# Side-chain replacements in a minibinder against a histidine triad protein

The target was a histidine triad nucleotide-binding protein from the Terrabacteria group, and the starting design was a 77-residue minibinder.

Target sequence: MIARAADAQSAPTHLHRASAPQDRTDGGRVTSTDDVATSGCLFCQIVTGEIPADKVAENDDALAFRDLNPQAPTHVLIIPKVHSPTLPELAAEQPAAAVAVLLMAREVAESEGIVDGYRIAFNNGAGAQQTVFHAHAHVLGGREFTWPPG

Starting binder sequence: MELFDPLFSEFEAIVILAKESESIEEGLRLYKKFREKNGYRNKDGTPKSDKSAEIVKRTFEFLKKQGVFRKNAKKLR

Co-folded model of the target and the binder:
Amino acid sequence: MIARAADAQSAPTHLHRASAPQDRTDGGRVTSTDDVATSGCLFCQIVTGEIPADKVAENDDALAFRDLNPQAPTHVLIIPKVHSPTLPELAAEQPAAAVAVLLMAREVAESEGIVDGYRIAFNNGAGAQQTVFHAHAHVLGGREFTWPPG
Amino acid sequence: MELFDPLFSEFEAIVILAKESESIEEGLRLYKKFREKNGYRNKDGTPKSDKSAEIVKRTFEFLKKQGVFRKNAKKLR
Repeated sequence: MIARAADAQSAPTHLHRASAPQDRTDGGRVTSTDDVATSGCLFCQIVTGEIPADKVAENDDALAFRDLNPQAPTHVLIIPKVHSPTLPELAAEQPAAAVAVLLMAREVAESEGIVDGYRIAFNNGAGAQQTVFHAHAHVLGGREFTWPPG
Repeated sequence: MELFDPLFSEFEAIVILAKESESIEEGLRLYKKFREKNGYRNKDGTPKSDKSAEIVKRTFEFLKKQGVFRKNAKKLR
């Protein structure tokens, strides 16, 4: 926050032990960077229930819900309840949460009756066509998978 | 818009459609066309029924509030 004296409001910073205000977008109201990341995240709204979802499984760490237009007889998304932009970043910063996503994928495969053949896949970054930057895994099954993958 | 990779979530497709739209109504129209061309189909080749219409609408509404939609150039003056 180099030009901190330039803001008329001297707005408070996001909530992270340090007190550095960062943004002035909403008419001088300050939101922390973490608040902006979660309040602007579609999947965080699904975690809070502000946007409904067709839930398949849920525990303290993760939430599984059906895709809106499935690409297989089973197409379930699994997200950590904590916000992280990608699954690899989640694994680096909060490995227990990444494990919880994988364990829930196994639970979903069991409840969906696809234990004999399912695919867990993640897209990382815009180059893999990720457009929602909240870590999520796909669980796909109930059909044959072809080559090449993906 | 056509998606070639079956590993997309429909939520991610909706973000793309919102960026191509100036209004929620336009987004919903584009989504209907997208859904007719994509997704796992019934045995007769028709799309699965859209049981998620309310979720889709709520998703576009959220994205509009977040400023994701395409801006009208005339309104910027």

The site comprised a largely hydrophobic patch (target L42, F43, I46, F65 and L77), loops spanning E50 to D54 and D67 to P73, and a mostly polar region around Q129 to H136. All structures and binding changes described here were predicted computationally, not observed experimentally. Each design was built on and compared with the baseline, the best design up to that point. Replacement positions refer to the binder.

## 1. Position 7

For the variant with L to W at position 7, predicted affinity held steady. The backbone of this loop residue kept its hydrogen bond to target N123 and added one to H138. The indole reached target R119, A121, L140, P149 and G150 and hydrogen-bonded to the P149 backbone. The contacts did not explain why this brought no benefit, and L7 was retained.

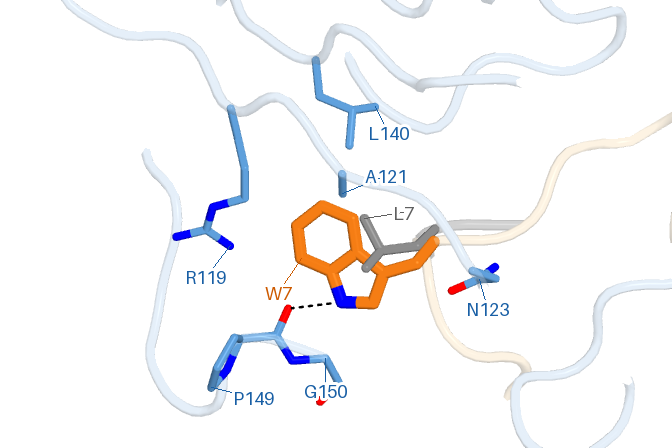
L to W at position 7 near target R119, N123, L140 and P149, with the old side chain gray, the new one orange and target residues blue. In every panel, a dashed line is a polar contact in that particular model; the discussion ignores those that don't recur across predictions.

## 2. Positions 10, 15 and 55

Once E to N at position 10, V to H at position 15 and I to F at position 55 were made, the predicted interaction was severely undermined. No reliable binding arrangement emerged. In the baseline, binder E10 had adjoined target D67 to N69, V15 had touched T131, and I55 had rested against P52, A53 and L68. The larger rings may have crowded the interface, but no cause was isolated.

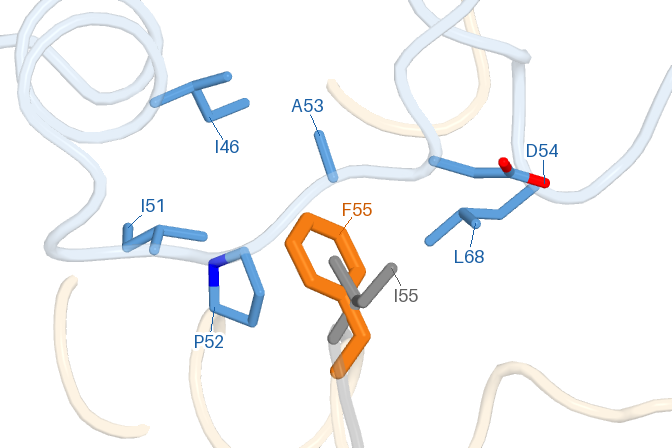
I to F at position 55, with target P52, A53 and L68.

## 3. Position 11

With F to I installed at position 11, the design was predicted to be a far inferior binder. It could not be placed dependably on the target. Binder F11, in the first helix, had contacted target L42, F43, I46, F65, L68 and L77. Isoleucine is also hydrophobic, but its shorter, branched shape probably could not fill the space occupied by an aromatic ring.

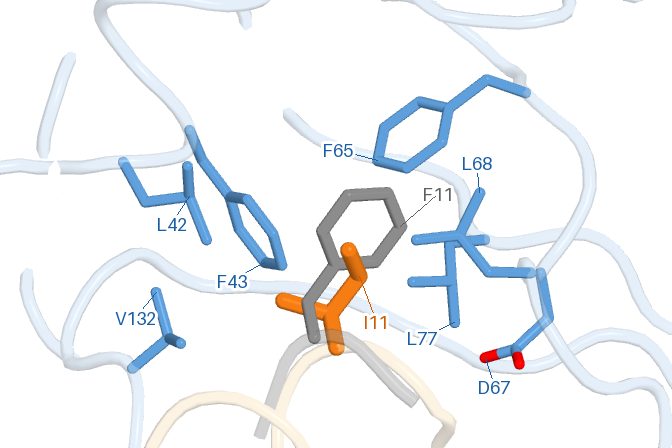
F to I at position 11, with target L42, F43, F65 and L77.

## 4. Positions 15, 39 and 58

Within the binder, V to I at position 15, G to A at position 39 and R to K at position 58 together decreased predicted affinity. Binder I15 only grazed target T131, which valine had contacted firmly, and A39, like glycine, stayed marginal. In the third helix, K58 still met target P52 but lacked arginine's hydrogen bond to the E50 backbone. Either loss could have contributed.

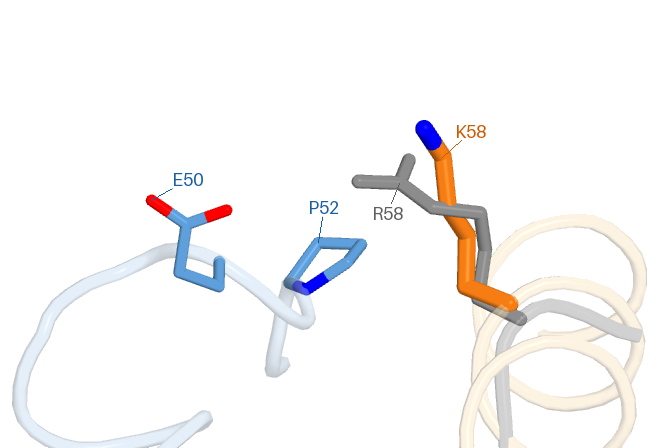
R to K at position 58, with target E50 and P52.

## 5. Positions 11, 58 and 62

Modelling of F to Y at position 11, R to K at position 58 and F to D at position 62 indicated a major downgrade. The complex had no well-defined geometry. Binder F62 had covered target G40, C41, L42, Q45 and I51, a largely nonpolar surface that would poorly suit a carboxylate. Its effect could not be separated from the added hydroxyl at position 11 or the shorter side chain at 58.

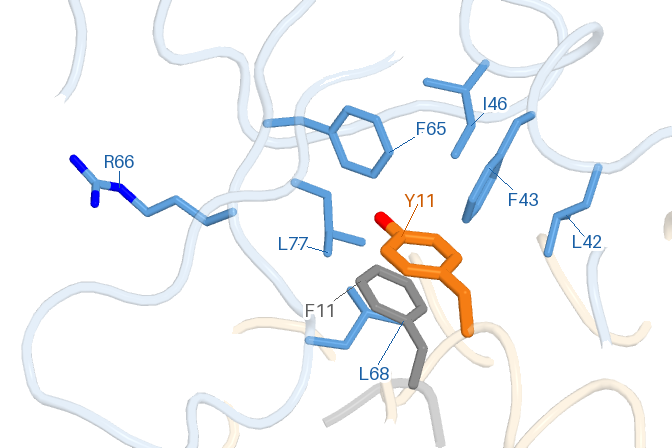
F to Y at position 11, with target L42, F43, I46 and F65.

## 6. Positions 7, 12, 15 and 66

Carrying L to Q at position 7, E to P at position 12, V to F at position 15 and Q to F at position 66, the design was predicted to bind far worse than the baseline. Its placement was uncertain. Binder E12 had hydrogen-bonded to target T131, V132 and H136. Proline lacks both a carboxylate and a backbone NH, making it a plausible cause, although the other replacements also altered contacts, with target N123, T131 and G40 as their former partners.

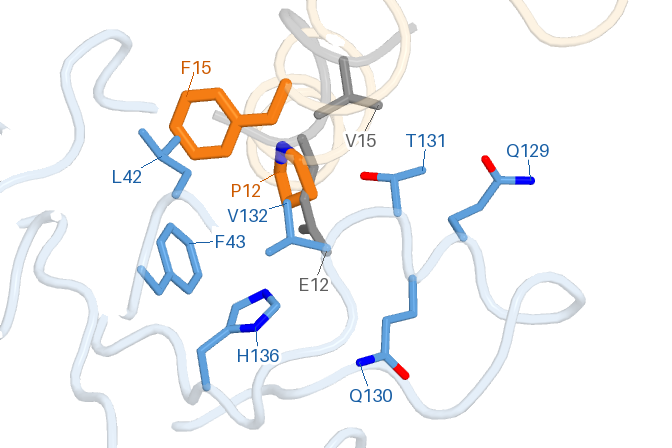
E to P at position 12 and V to F at position 15, with target T131, V132 and H136.

## 7. Positions 10, 38, 40 and 58

For the variant with E to Y at position 10, N to G at position 38, Y to M at position 40 and R to W at position 58, predicted affinity declined. The new residues at 10, 38 and 40 preserved the backbone hydrogen bonds to target D67, N69 and P70. However, binder W58 did not bond to target E50, and binder R35 lost its bond to the target L68 backbone. These losses may have outweighed what was preserved.

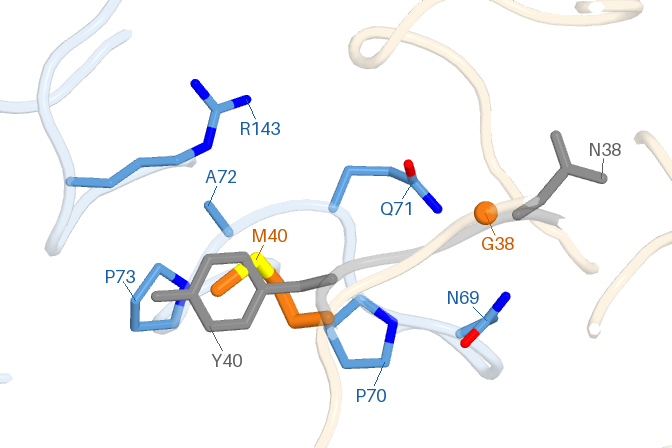
Y to M at position 40 and N to G at position 38, with target N69 to P73.

## 8. Positions 12, 14 and 62

Once E to P at position 12, I to V at position 14 and F to I at position 62 were made, the modelled interaction was greatly weakened. No credible complex was obtained. Binder I14 had only brushed target L68, so suspicion fell mainly on the loss of the polar network at position 12 and the broad ring at 62.

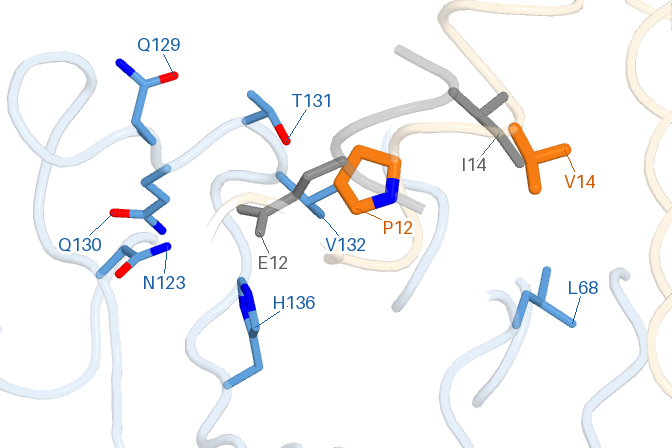
E to P at position 12 and I to V at position 14, with target L68, T131, V132 and H136.

## 9. Position 35

With R to Y installed at position 35, the design was predicted to be an inferior binder. Tyrosine in the second helix still leaned on target N69 but did not reproduce arginine's hydrogen bond to the L68 backbone. Binder E12 also shifted its nonpolar contact from target T131 to Q130. A long, flexible donor apparently suited this loop better than a rigid ring.

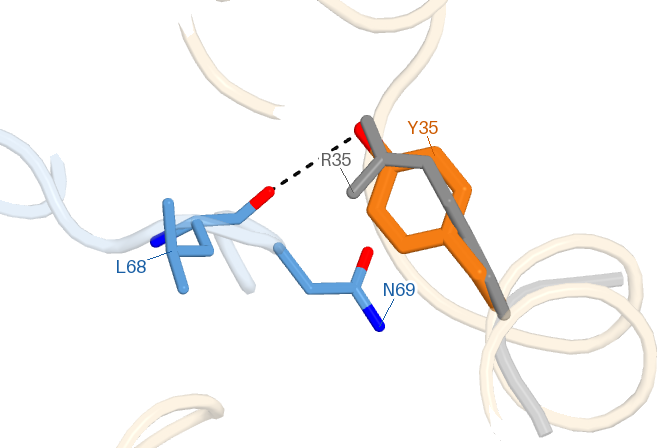
R to Y at position 35, with target L68 and N69.

## 10. Position 10

Within the binder, E to A at position 10 increased predicted affinity. Glutamate had hydrogen-bonded to target N69 but held its negative charge close to target D67. Alanine gave up that bond while keeping the backbone bond to D67 and the contacts with L68 and N69, and binder F34 now reached N69. Relief of repulsion by a compact residue was a likely explanation. This design became the baseline.

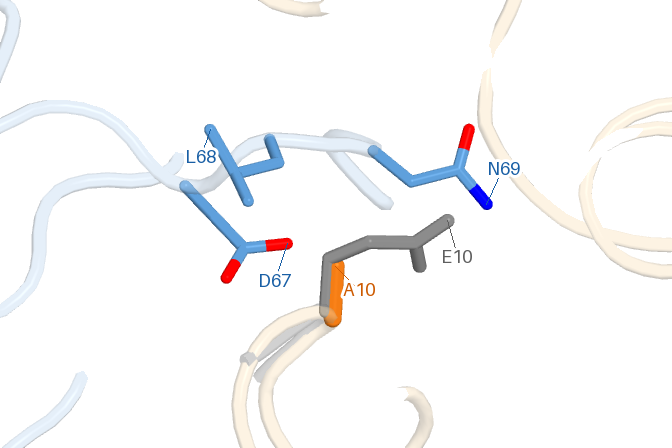
E to A at position 10, with target D67, L68 and N69.

## 11. Positions 10, 34, 39 and 62

Modelling of A to V at position 10, F to L at position 34, G to S at position 39 and F to H at position 62 suggested a substantial downgrade. The binding mode was unresolved. Binder A10 and F34 had both lain against target N69, with G39 at the fringe. Branching at position 10 or a more polar ring at 62 could have been harmful, but neither was tested alone.

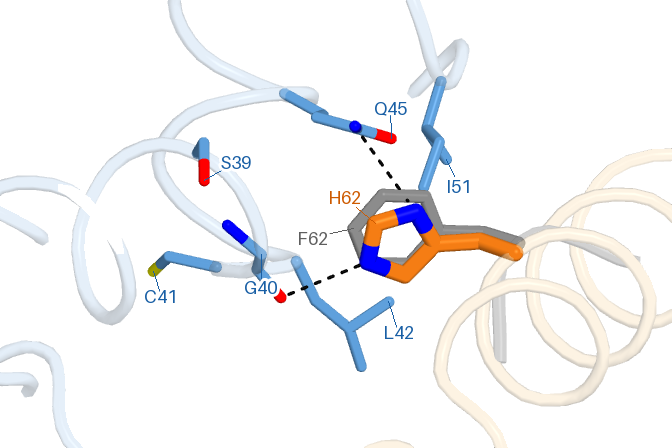
F to H at position 62, with target G40, L42, Q45 and I51.

## 12. Position 40

Carrying Y to R at position 40, the design was predicted to bind like the baseline. Arginine lay along target P70 to P73 but lost the backbone hydrogen bond to P70 and approached the similarly charged target R143. Binder N38 gained a backbone bond to target Q71, which may have compensated. The replacement was not adopted.

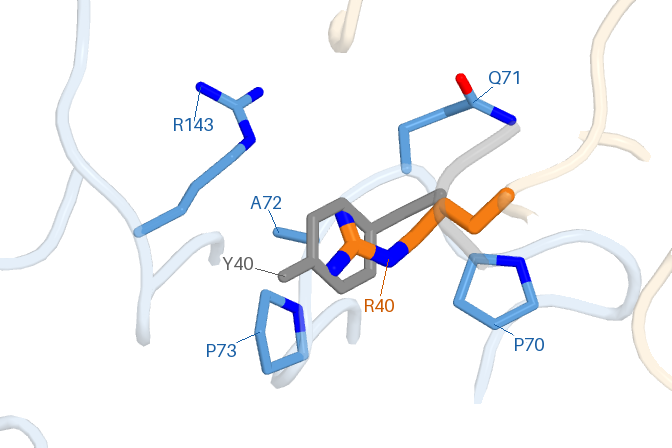
Y to R at position 40, with target P70 to P73 and R143.

## 13. Positions 5, 7, 8 and 10

For the variant with D to L at position 5, L to I at position 7, F to Y at position 8 and A to L at position 10, predicted affinity fell sharply. Binder L5 drew away from target G150, whereas I7 gained contacts with H138 and L140, and Y8 hydrogen-bonded to Q129 and the I2 backbone. Binder L10 kept alanine's partners, but F11 lost target L68 and L77, and N38 lost its bond to N69. Peripheral gains apparently could not offset a loosened core.

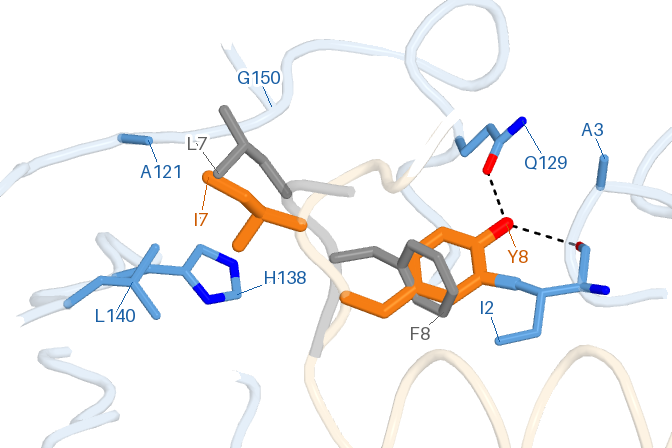
L to I at position 7 and F to Y at position 8, with target I2, Q129, H138 and L140.

## 14. Positions 3, 11, 39 and 58

Once L to Y at position 3, F to D at position 11, G to Y at position 39 and R to A at position 58 were made, the predicted interaction was strongly undermined. Binder D11 reached only target L42 and F43, leaving a charge in a poorly filled hydrophobic patch. Binder A58 lost the bond to target E50, while positions 3 and 39 remained peripheral. Position 11 was the likeliest cause.

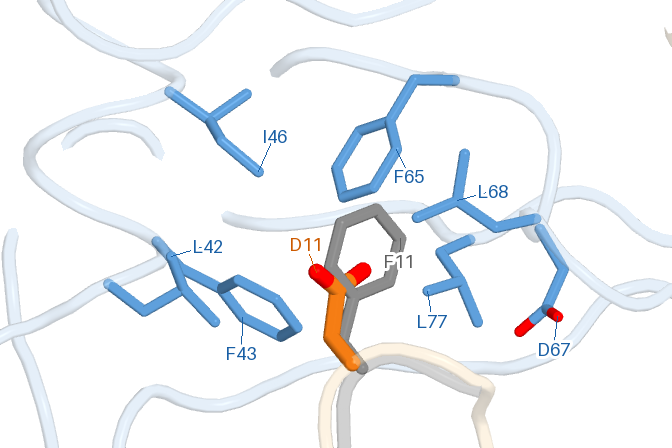
F to D at position 11, with target L42, F43, F65 and L77.

## 15. Position 16

With I to L installed at position 16, the design was predicted to be an equivalent binder. Both isomers touched target T131 from the first helix, suggesting that the branching pattern mattered little here. The baseline was unchanged.

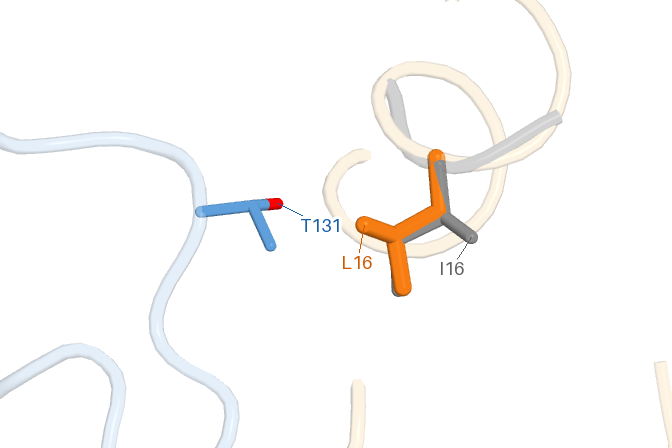
I to L at position 16, with target T131.

## 16. Positions 3, 38, 52 and 62

Within the binder, L to E at position 3, N to T at position 38, S to V at position 52 and F to N at position 62 greatly decreased predicted affinity. Binder N62 hydrogen-bonded to target Q45 and touched I51 but no longer covered G40, C41 or L42. Binder T38 bonded to target N69 through its side chain instead of its backbone, V52 loosened against L68, and E3 merely skimmed Q129. The lost nonpolar coverage probably contributed.

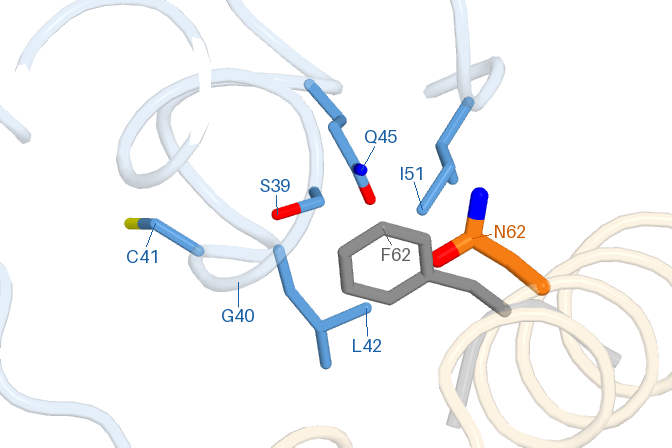
F to N at position 62, with target G40, L42, Q45 and I51.

## 17. Positions 8, 11, 12 and 73

Modelling of F to M at position 8, F to Y at position 11, E to D at position 12 and A to L at position 73 indicated an upgrade. Binder Y11 kept all of phenylalanine's hydrophobic partners, suggesting that tyrosine alone had not caused the outcome of design 5. The shorter D12 retained the bond to target H136 and added bonds to the T131 side chain and V132 backbone. Binder M8 still met target Q129, L73 made no stable contact, and Y31 gained a bond to the target L68 backbone. The richer polar network may have helped, but no replacement could be credited individually. All four entered the baseline.

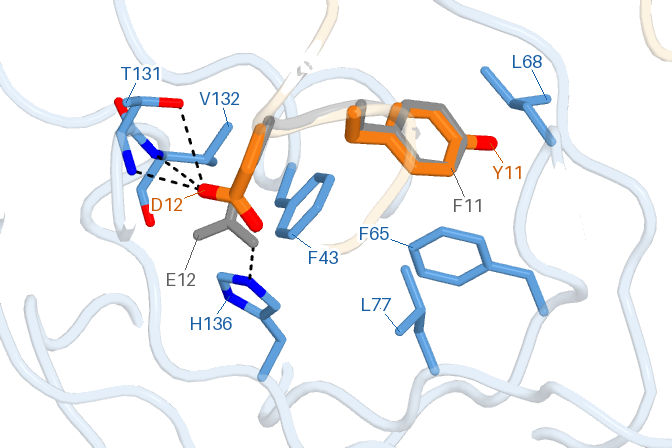
F to Y at position 11 and E to D at position 12, with target F43, F65, T131 and H136.

## 18. Position 6

Carrying P to G at position 6, the design was predicted to bind much as the baseline did. Glycine lost proline's contact with target G150, which therefore seemed dispensable. P6 was retained.

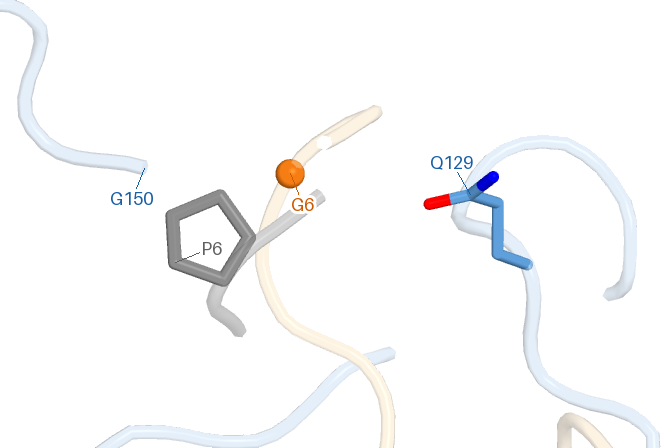
P to G at position 6, with target Q129 and G150 and the old binder superimposed on the new pose.

## 19. Positions 3, 40 and 50

For the variant with L to K at position 3, Y to R at position 40 and D to V at position 50, predicted affinity improved. Binder V50 made a nonpolar contact with target P70 that aspartate had lacked, while K3 did not engage the target. Binder R40 lay along target P70 to P73, again without the backbone bond to P70. Binder R35 switched its hydrogen bond from target L68 to N69, N38 gained one to Q71, and V56 lost contact with L68. Because R40 alone had been neutral on an earlier baseline, V50 was a plausible but unproven contributor. All three replacements were kept.

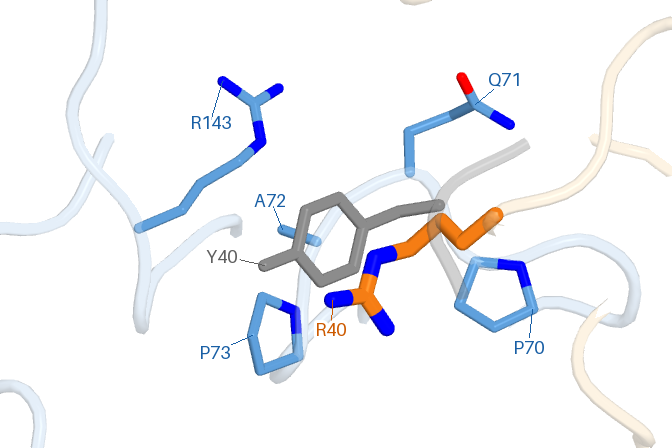
Y to R at position 40, with target P70 to P73 and R143.

## Final design and interface preferences

Design 19 was the best overall, with a confidently modelled interface and far better predicted binding than the starting design. It differed from the start by K3, M8, A10, Y11, D12, R40, V50 and L73.

Final binder sequence: MEKFDPLMSAYDAIVILAKESESIEEGLRLYKKFREKNGRRNKDGTPKSVKSAEIVKRTFEFLKKQGVFRKNLKKLR

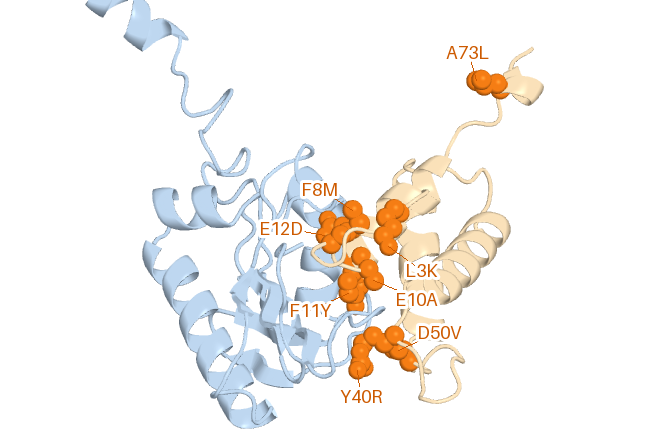
The final complex, with the target pale blue, the binder pale orange and side chains that differ from the start as orange spheres.

The predictions favored an aromatic residue, F or Y, at binder position 11 to fill the target's hydrophobic patch, and F at position 62 over target G40 to L42 and I51. Beside the first ring, they favored a small, uncharged residue at position 10, facing target D67, and a carboxylate at position 12 to engage target T131, V132 and H136. Arginine was preferred at positions 35 and 58, donating hydrogen bonds to the target L68–N69 loop and E50 backbone. Nonpolar contact with target P70 from position 50 was possibly useful, while positions 6, 7, 16 and 40 tolerated the single replacements tested.

The predictions disfavored a smaller, nonaromatic residue at position 11, an acid at 10 and tyrosine at 35. Proline at 12 and departures from F62 or R58 also accompanied poorer predicted binding, although only in combination with other replacements. Extra contacts from the binder's N-terminal loop did not in themselves raise predicted affinity.